Scientist: The target is a cold-shock protein from Altererythrobacter, possibly one domain of it: MRVFGTVRGFDCEAGTGFLGPEIGGLLIPFRRIDVLRDNDAEIFKSQRLSYEVEETGCGGQQAVNLRIA

The starting binder is an antibody Fv: VH: EVQLVESGGGLVQPGGSLRLSCAASGFNLDRHSIHWVRQAPGKGLEWVAEFILISGIRYYADSVKGRFTISADTSKNTAYLQMNSLRAEDTAVYYCAREFPNKYLYFEGNDFEYWGQGTLVTVSS VL: DIQMTQSPSSLSASVGDRVTITCRASQSIYYPLAWYQQKPGKAPKLLIYSTSNLQSGVPSRFSGSRSGTDFTLTISSLQPEDFATYYCQQAFSVPLTFGQGTKVEIK

Predicted complex (target, then binder):
Amino acid sequence: MRVFGTVRGFDCEAGTGFLGPEIGGLLIPFRRIDVLRDNDAEIFKSQRLSYEVEETGCGGQQAVNLRIA
Amino acid sequence: EVQLVESGGGLVQPGGSLRLSCAASGFNLDRHSIHWVRQAPGKGLEWVAEFILISGIRYYADSVKGRFTISADTSKNTAYLQMNSLRAEDTAVYYCAREFPNKYLYFEGNDFEYWGQGTLVTVSS
Amino acid sequence: DIQMTQSPSSLSASVGDRVTITCRASQSIYYPLAWYQQKPGKAPKLLIYSTSNLQSGVPSRFSGSRSGTDFTLTISSLQPEDFATYYCQQAFSVPLTFGQGTKVEIK
């Protein structure tokens, strides 16, 4: 199921960040390598992304198949 | 010289409406998130609302959802809080605040670096 | 929602004392927690951002740390100007939440 959120922070050296879901709740981690980008479009704070939520083996969640919205 | 100045507070009857303003100077509002935080007399801080201007996304505390609307006029560099269906428990000093912008390698999100002086809203018969 | 349980609610201390204030998150959070100081009739002032970083102009006697779900604000040697109410604030969940506050009073 595809949902929307806003980048709350992004560490460009680590290639990791967090999304605030548009509906609220806990921030969801994501990795740059999971962002589907046409070119070298930047990922920045307050940017809106669409994504899917995947459960991790540790009972946490991560965002995958992310697209700039 | 970042400044936030709230205005529009006053005395209003239960069920009434009031619009608060937050005039910003020293930065462009459209590049930031703006928040409203309130404090009832003798009580702690309560987050009320956020507007992320870049994305157009708004968030509200459950206690105000459906009654309050956060907005902004970027041509006036001013944010607003429209408060409808006011209740006695909405009595508080209302602050607007700007979060500390991320600058480096760590995530800092919603740390409120700048606050206005506050404006008092009293909801009483 | 992440709830922040702040302790103690109040304390009395003397100038020169070491003071520790704790906020406990209802869930494990990996991201920034802020600490604010508020004096009567004034807006809150940011002291600590991102759990342990001092805001510009904040004296070095203030420090912040985390152990698991426990976040602490420490004042190593209390000064007269430090008598105030202190709040923690989490930003790892929407809605954002504050601790209920800790009032630090002169003994």

Where do they meet?

Colleague: I'll mark binder residues HC or LC for heavy or light chain, numbered sequentially along each; unmarked residues are the target's. The site spans strands and loops. HC CDR-H2 lies against T6, E22, S46 and R48, while HC E50 and HC E99 form salt bridges with R8 and K45, respectively. LC CDR-L3 follows the backbone from G25 to L27, and LC Y31 rests on F18. All structures and outcomes here come from comparing computed interfaces, not from measurement.

Scientist: The first trial is HC S33N, in CDR-H1, where the serine only grazes S46. What's your verdict?

Colleague: Favourable; predicted binding goes up. Asparagine hydrogen-bonds to S46, probably because its longer side chain reaches where serine falls short. This becomes the template, the best design so far, on which new edits are made.

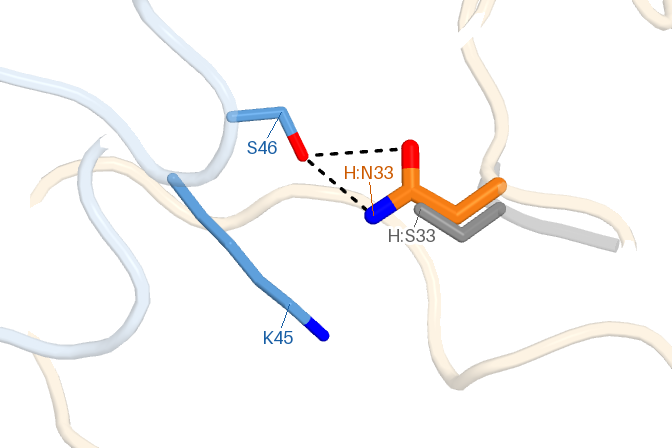
HC S33N beside K45 and S46, with the old side chain gray, the new one orange and target residues blue. Each close-up shows one of several predicted models, with close polar atoms joined by dashes; the text counts only contacts that most of the models share.

Scientist: LC Y31 in CDR-L1 touches F18 and L27, and LC F92 in CDR-L3 shares a backbone hydrogen bond with L27. LC Y31M/F92L: good idea or bad?

Colleague: Bad idea; modelled binding drops. Leucine keeps the bond and touches L26 and L27, but methionine finds no lasting contact. Losing either aromatic ring could be responsible.

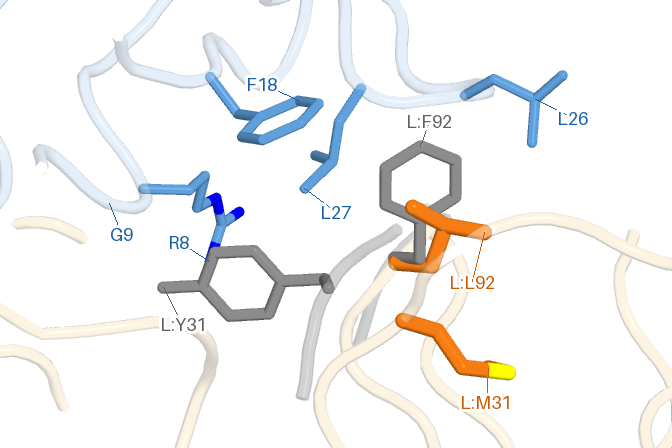
LC Y31M/F92L with R8, G9, F18, L26 and L27.

Scientist: Neighbouring LC Y30 also rests on F18. True or false: LC Y30N would favour binding relative to the template.

Colleague: False; predicted binding is about the same. Asparagine lets go of F18, suggesting that this contact contributes little. A tie leaves the template as it is.

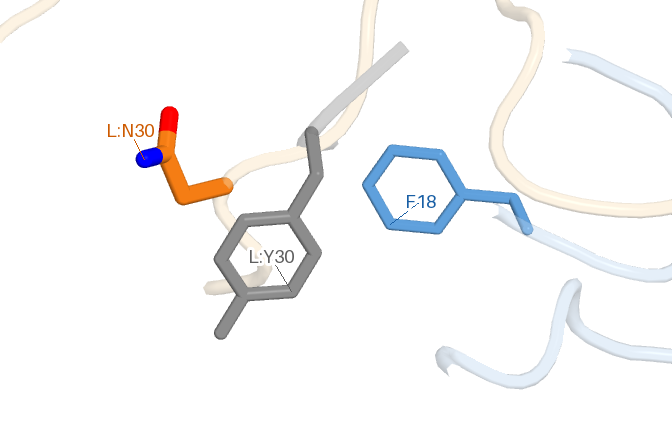
LC Y30N beside F18.

Scientist: What's your verdict on LC Y31M alone, replacing the ring against F18 and L27?

Colleague: Neutral; computed binding is flat. Methionine again has no steady partner. Elsewhere, HC E99 gains a salt bridge to R8, while packing on G24 and E42 is lost. The earlier drop therefore probably comes from LC F92L or the combination.

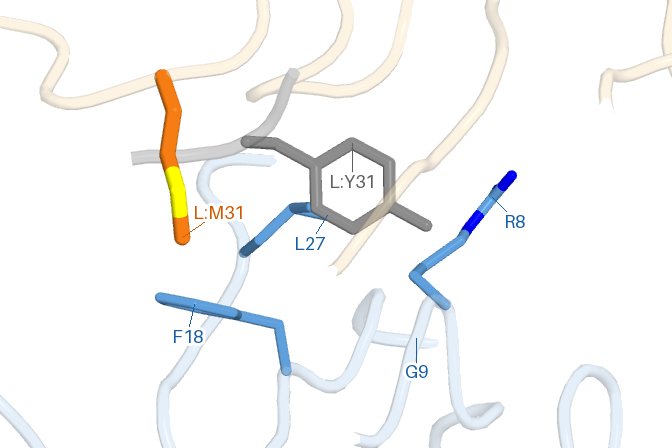
LC Y31M with R8, G9, F18 and L27.

Scientist: And LC Y31S, trading those same ring contacts for a small polar group: good idea or bad?

Colleague: Neither, really. Predicted binding holds steady. Serine loses both contacts, while HC N102 gains a backbone bond to K45. The ring seems dispensable in this template, perhaps because other contacts adjust.

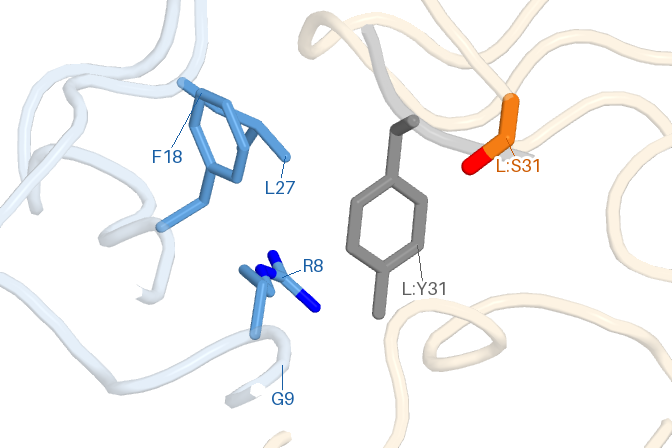
LC Y31S with R8, G9, F18 and L27.

Scientist: HC Y104 in CDR-H3 leans on E42 and F44. True or false: HC Y104T would favour binding.

Colleague: False; modelled binding hardly moves. Threonine only brushes F10, and some packing elsewhere disappears, so the tyrosine is unlikely to be an anchor.

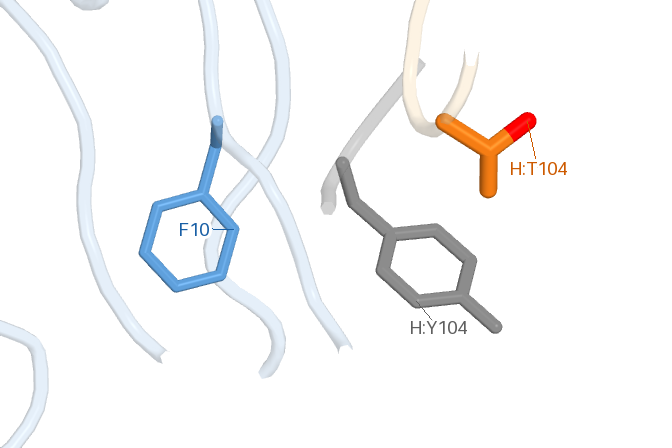
HC Y104T near F10, with the old binder laid onto the new pose.

Scientist: In that loop, HC N102 touches K45 and hydrogen-bonds to S46, and the HC G109 backbone bonds to K45. Your verdict on HC N102D/G109S?

Colleague: Favourable; predicted binding rises, and both edits enter the template. Aspartate lies against F44 and K45 and bonds to the K45 backbone, while serine scarcely reaches K45. HC E99 gains a salt bridge with R8. A negative charge near lysine plausibly helps, but neither edit is isolated.

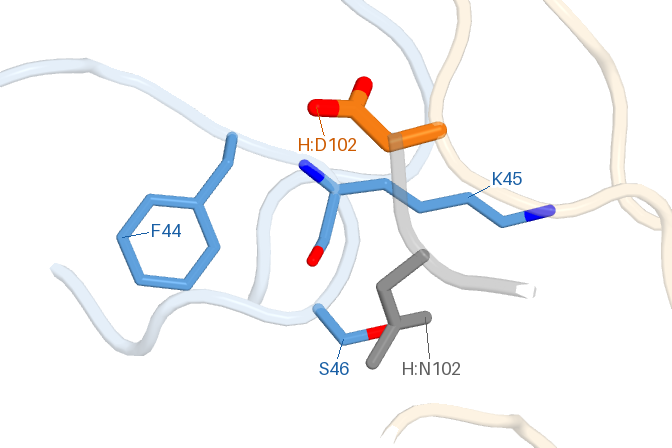
HC N102D with F44, K45 and S46.

Scientist: HC I54 in CDR-H2 touches S46, and LC F92 has its backbone bond to L27. HC I54A/LC F92I: good idea or bad?

Colleague: Bad idea; expected affinity falls. Both contacts survive and the new isoleucine meets L26, but framework residue LC I2 loses L26. The smaller alanine or the branched isoleucine may fit less snugly.

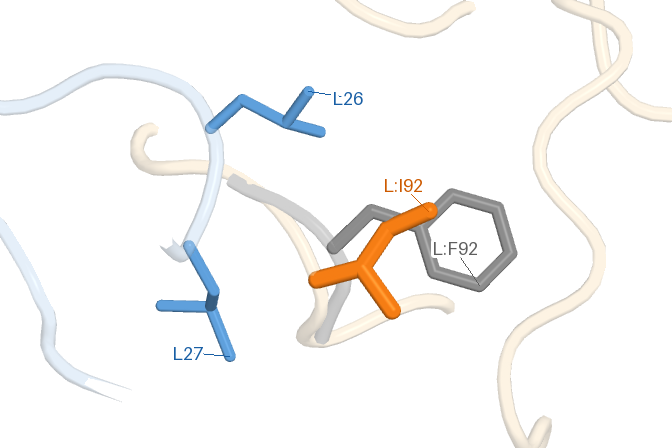
LC F92I beside L26 and L27.

Scientist: HC S55 in CDR-H2 merely skims T6, S46 and R48. True or false: HC S55G would favour binding.

Colleague: False; it is predicted to disfavour binding strongly. Glycine still skims S46 and R48, so the contacts don't explain such a large loss. Its flexibility might unsettle the loop.

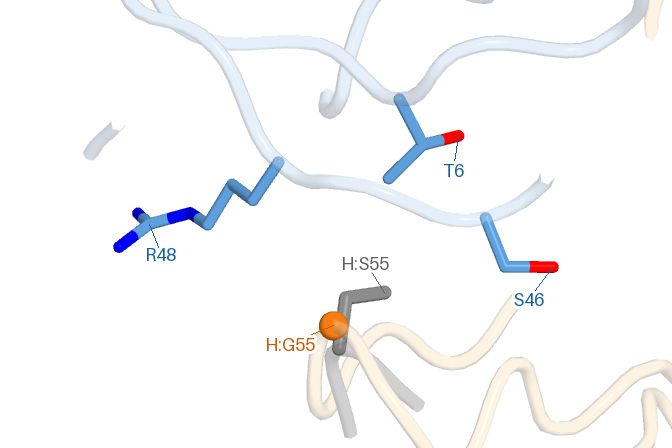
HC S55G with T6, S46 and R48.

Scientist: HC S55T/I57S changes that lightly touching serine and an isoleucine lying against T6 and E22. Your verdict?

Colleague: Unfavourable; computed binding falls sharply. The binder can't be placed reliably, so the new contacts are unknown. Lost hydrophobic packing or threonine's extra branch could be to blame.

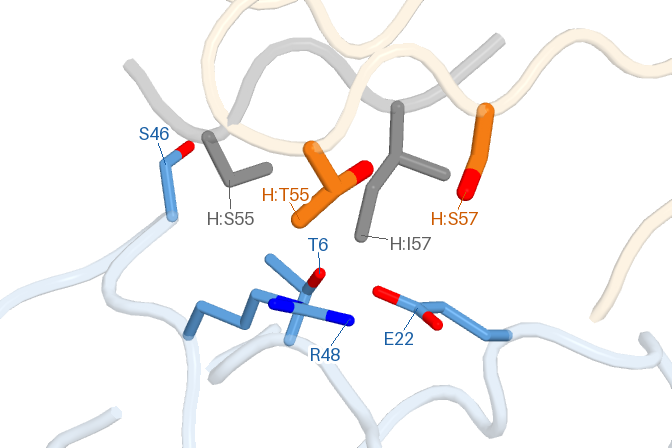
HC S55T/I57S with T6, E22, S46 and R48.

Scientist: LC F92Y adds a hydroxyl to the residue whose backbone bonds to L27. Good idea or bad?

Colleague: Good idea; predicted affinity rises, and the template takes the edit. Tyrosine keeps the bond and nestles against F18, L26 and L27. HC F107 gains F10, and LC Y31 now touches R8 and bonds to its backbone. The ring likely covers the hydrophobic patch better, helping nearby residues settle.

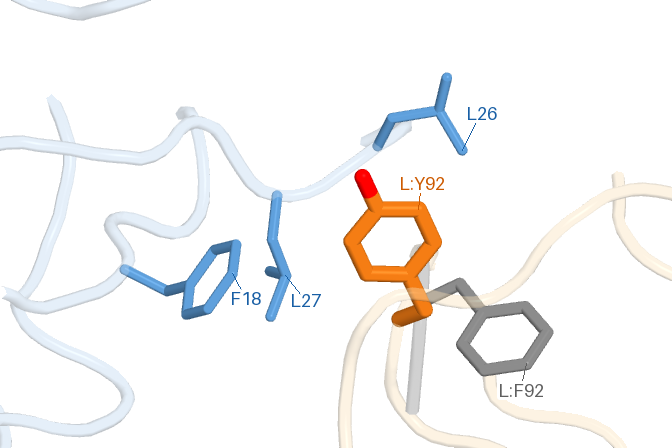
LC F92Y with F18, L26 and L27.

Scientist: HC S55 now rests against R48, and HC Y104 has no regular partner. True or false: HC S55H/Y104M would favour binding.

Colleague: False; modelled binding is essentially unaffected. Histidine keeps R48 and bonds to the S46 backbone, but HC I52 loses S46, possibly cancelling the gain. Methionine stays unengaged.

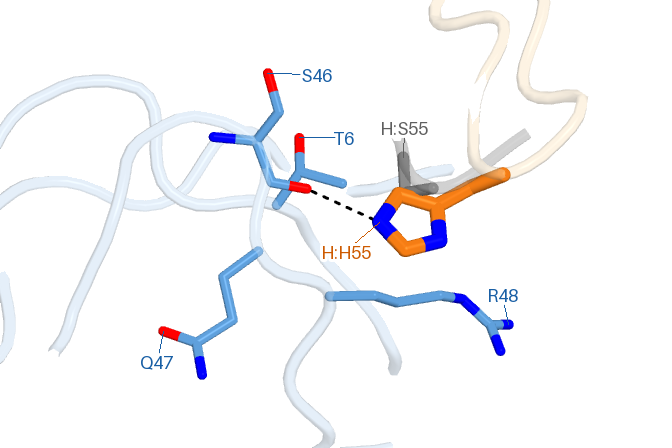
HC S55H with T6, S46, Q47 and R48.

Scientist: What verdict would you give HC Y104P, at that same unengaged tyrosine?

Colleague: Unfavourable; predicted binding goes down, although HC Y59 gains packing against P21. Proline has no steady contact either. Since threonine and methionine appear tolerated, its constrained backbone probably suits the loop poorly.

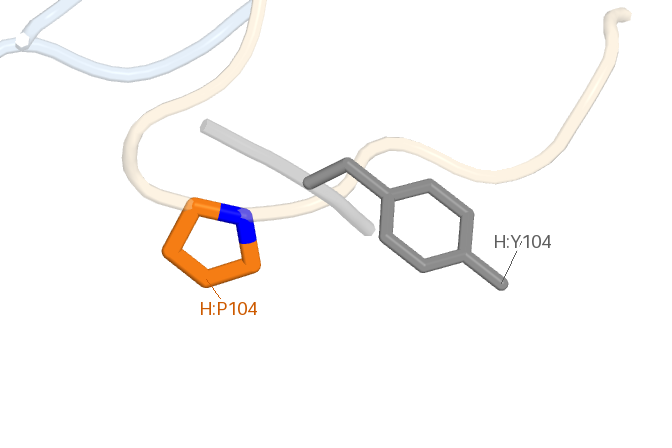
HC Y104P, with the old binder laid onto the new pose and no target residue close enough to draw.

Scientist: HC S55 touches R48, and HC Y106 in CDR-H3 touches D11. HC S55V/Y106P: good idea or bad?

Colleague: Bad idea; computed binding drops. Valine retains R48, proline only grazes F10 and D11, and LC Y31 loses its packing against R8. Either replacement might distort its loop, and the lost ring may matter too.

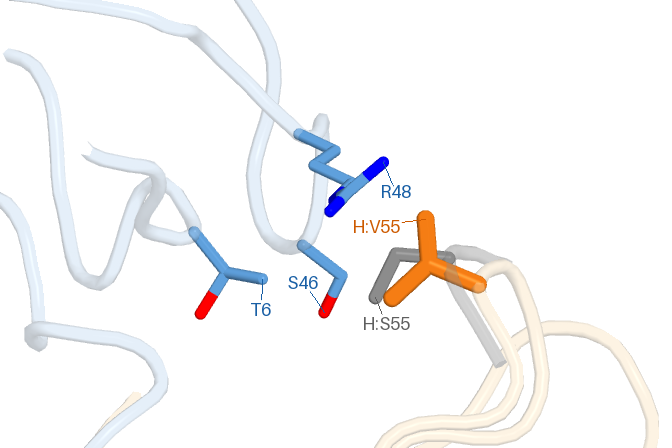
HC S55V with T6, S46 and R48.

Scientist: HC N110 in CDR-H3 now just brushes R8, as LC Y30 does F18. True or false: HC N110A/LC Y30L would favour binding.

Colleague: False; expected binding stays level. Alanine has no stable contact, while leucine settles against F18. The effects may both be small, or may offset each other.

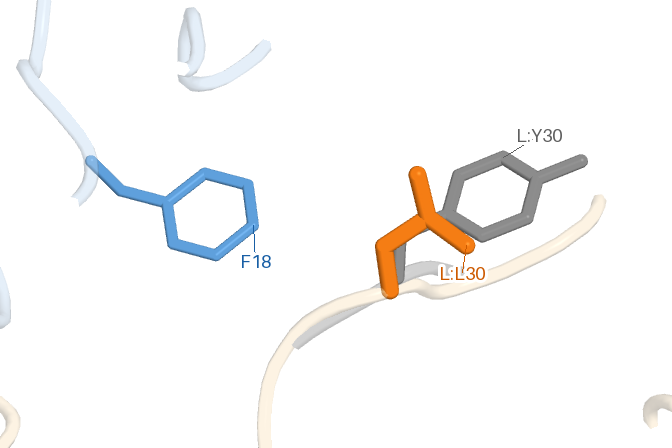
LC Y30L beside F18.

Scientist: HC R31 in CDR-H1 lacks a steady partner, while HC L105 in CDR-H3 touches C12 and pairs with its backbone. Your verdict on HC R31G/L105N?

Colleague: Neutral; predicted binding is flat. Asparagine loses the packing but keeps the backbone bond, which suggests that leucine's side chain isn't essential. HC D102 also loses its bond to K45.

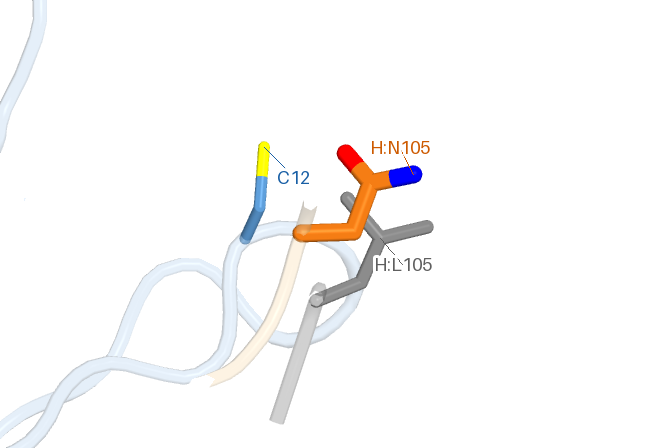
HC L105N beside C12.

Scientist: In CDR-L3, LC S93 bonds to the G25 backbone and touches L26, while LC P95 makes no lasting contact. LC S93N/P95L: good idea or bad?

Colleague: Good idea; modelled affinity rises, and both edits are kept. Asparagine gives up the bond and lies against G25 and L26; leucine has no steady partner. LC V94 gains G20, though HC Y59 and LC Y31 lose packing on G24 and R8, respectively. Removing proline may let the loop reseat, but either edit could carry the gain.

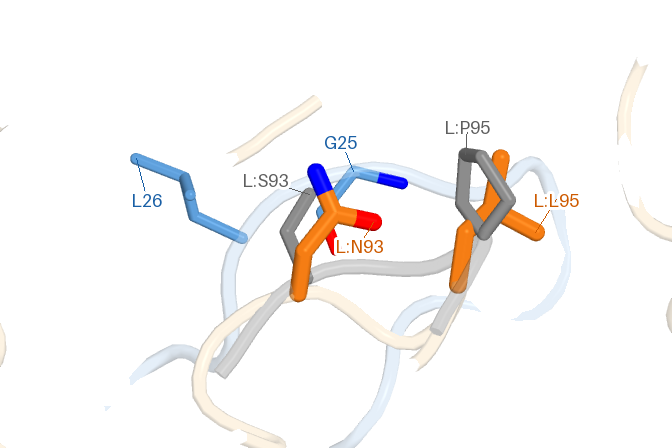
LC S93N/P95L with G25 and L26.

Scientist: Which design is best overall?

Colleague: The one carrying HC S33N/N102D/G109S and LC F92Y/S93N/P95L. It is predicted to bind far better than the start, with a confidently modelled interface: VH: EVQLVESGGGLVQPGGSLRLSCAASGFNLDRHNIHWVRQAPGKGLEWVAEFILISGIRYYADSVKGRFTISADTSKNTAYLQMNSLRAEDTAVYYCAREFPDKYLYFESNDFEYWGQGTLVTVSS VL: DIQMTQSPSSLSASVGDRVTITCRASQSIYYPLAWYQQKPGKAPKLLIYSTSNLQSGVPSRFSGSRSGTDFTLTISSLQPEDFATYYCQQAYNVLLTFGQGTKVEIK

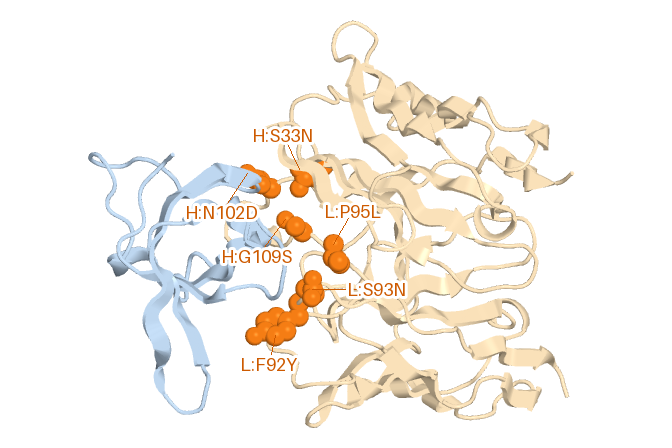
The final complex, target pale blue and binder pale orange, with side chains that differ from the start as orange spheres.

Scientist: So what does this target want from a binder?

Colleague: At the hydrophobic patch of F18, L26 and L27, the predictions favour an aromatic residue at LC 92, with tyrosine the best tried. LC Y92 and LC V94 hold the backbone at L27 and G25, and LC N93 with LC L95 is favoured as a pair.

Around R8, K45 and S46, they favour polar and acidic partners: HC N33 for S46, HC E50 for R8, and HC E99 and HC D102 for K45, though the glutamates are never varied. HC D102 arrives with HC S109, which bonds to the R8 backbone in the final design, while HC F107 pairs with the F10 backbone. HC I52, I54, I57 and Y59 supply packing across T6, S46 and E22.

There appears to be latitude at LC 30, LC 31 and HC 105, where side-chain contacts can go at little predicted cost. The predictions argue against glycine at HC 55 and proline at HC 104, even though those positions touch the target lightly or not at all. With less certainty, because the edits come in pairs, they also discourage aliphatic residues at LC 92, smaller ones at HC 54 or 57, threonine or valine at HC 55, and proline at HC 106.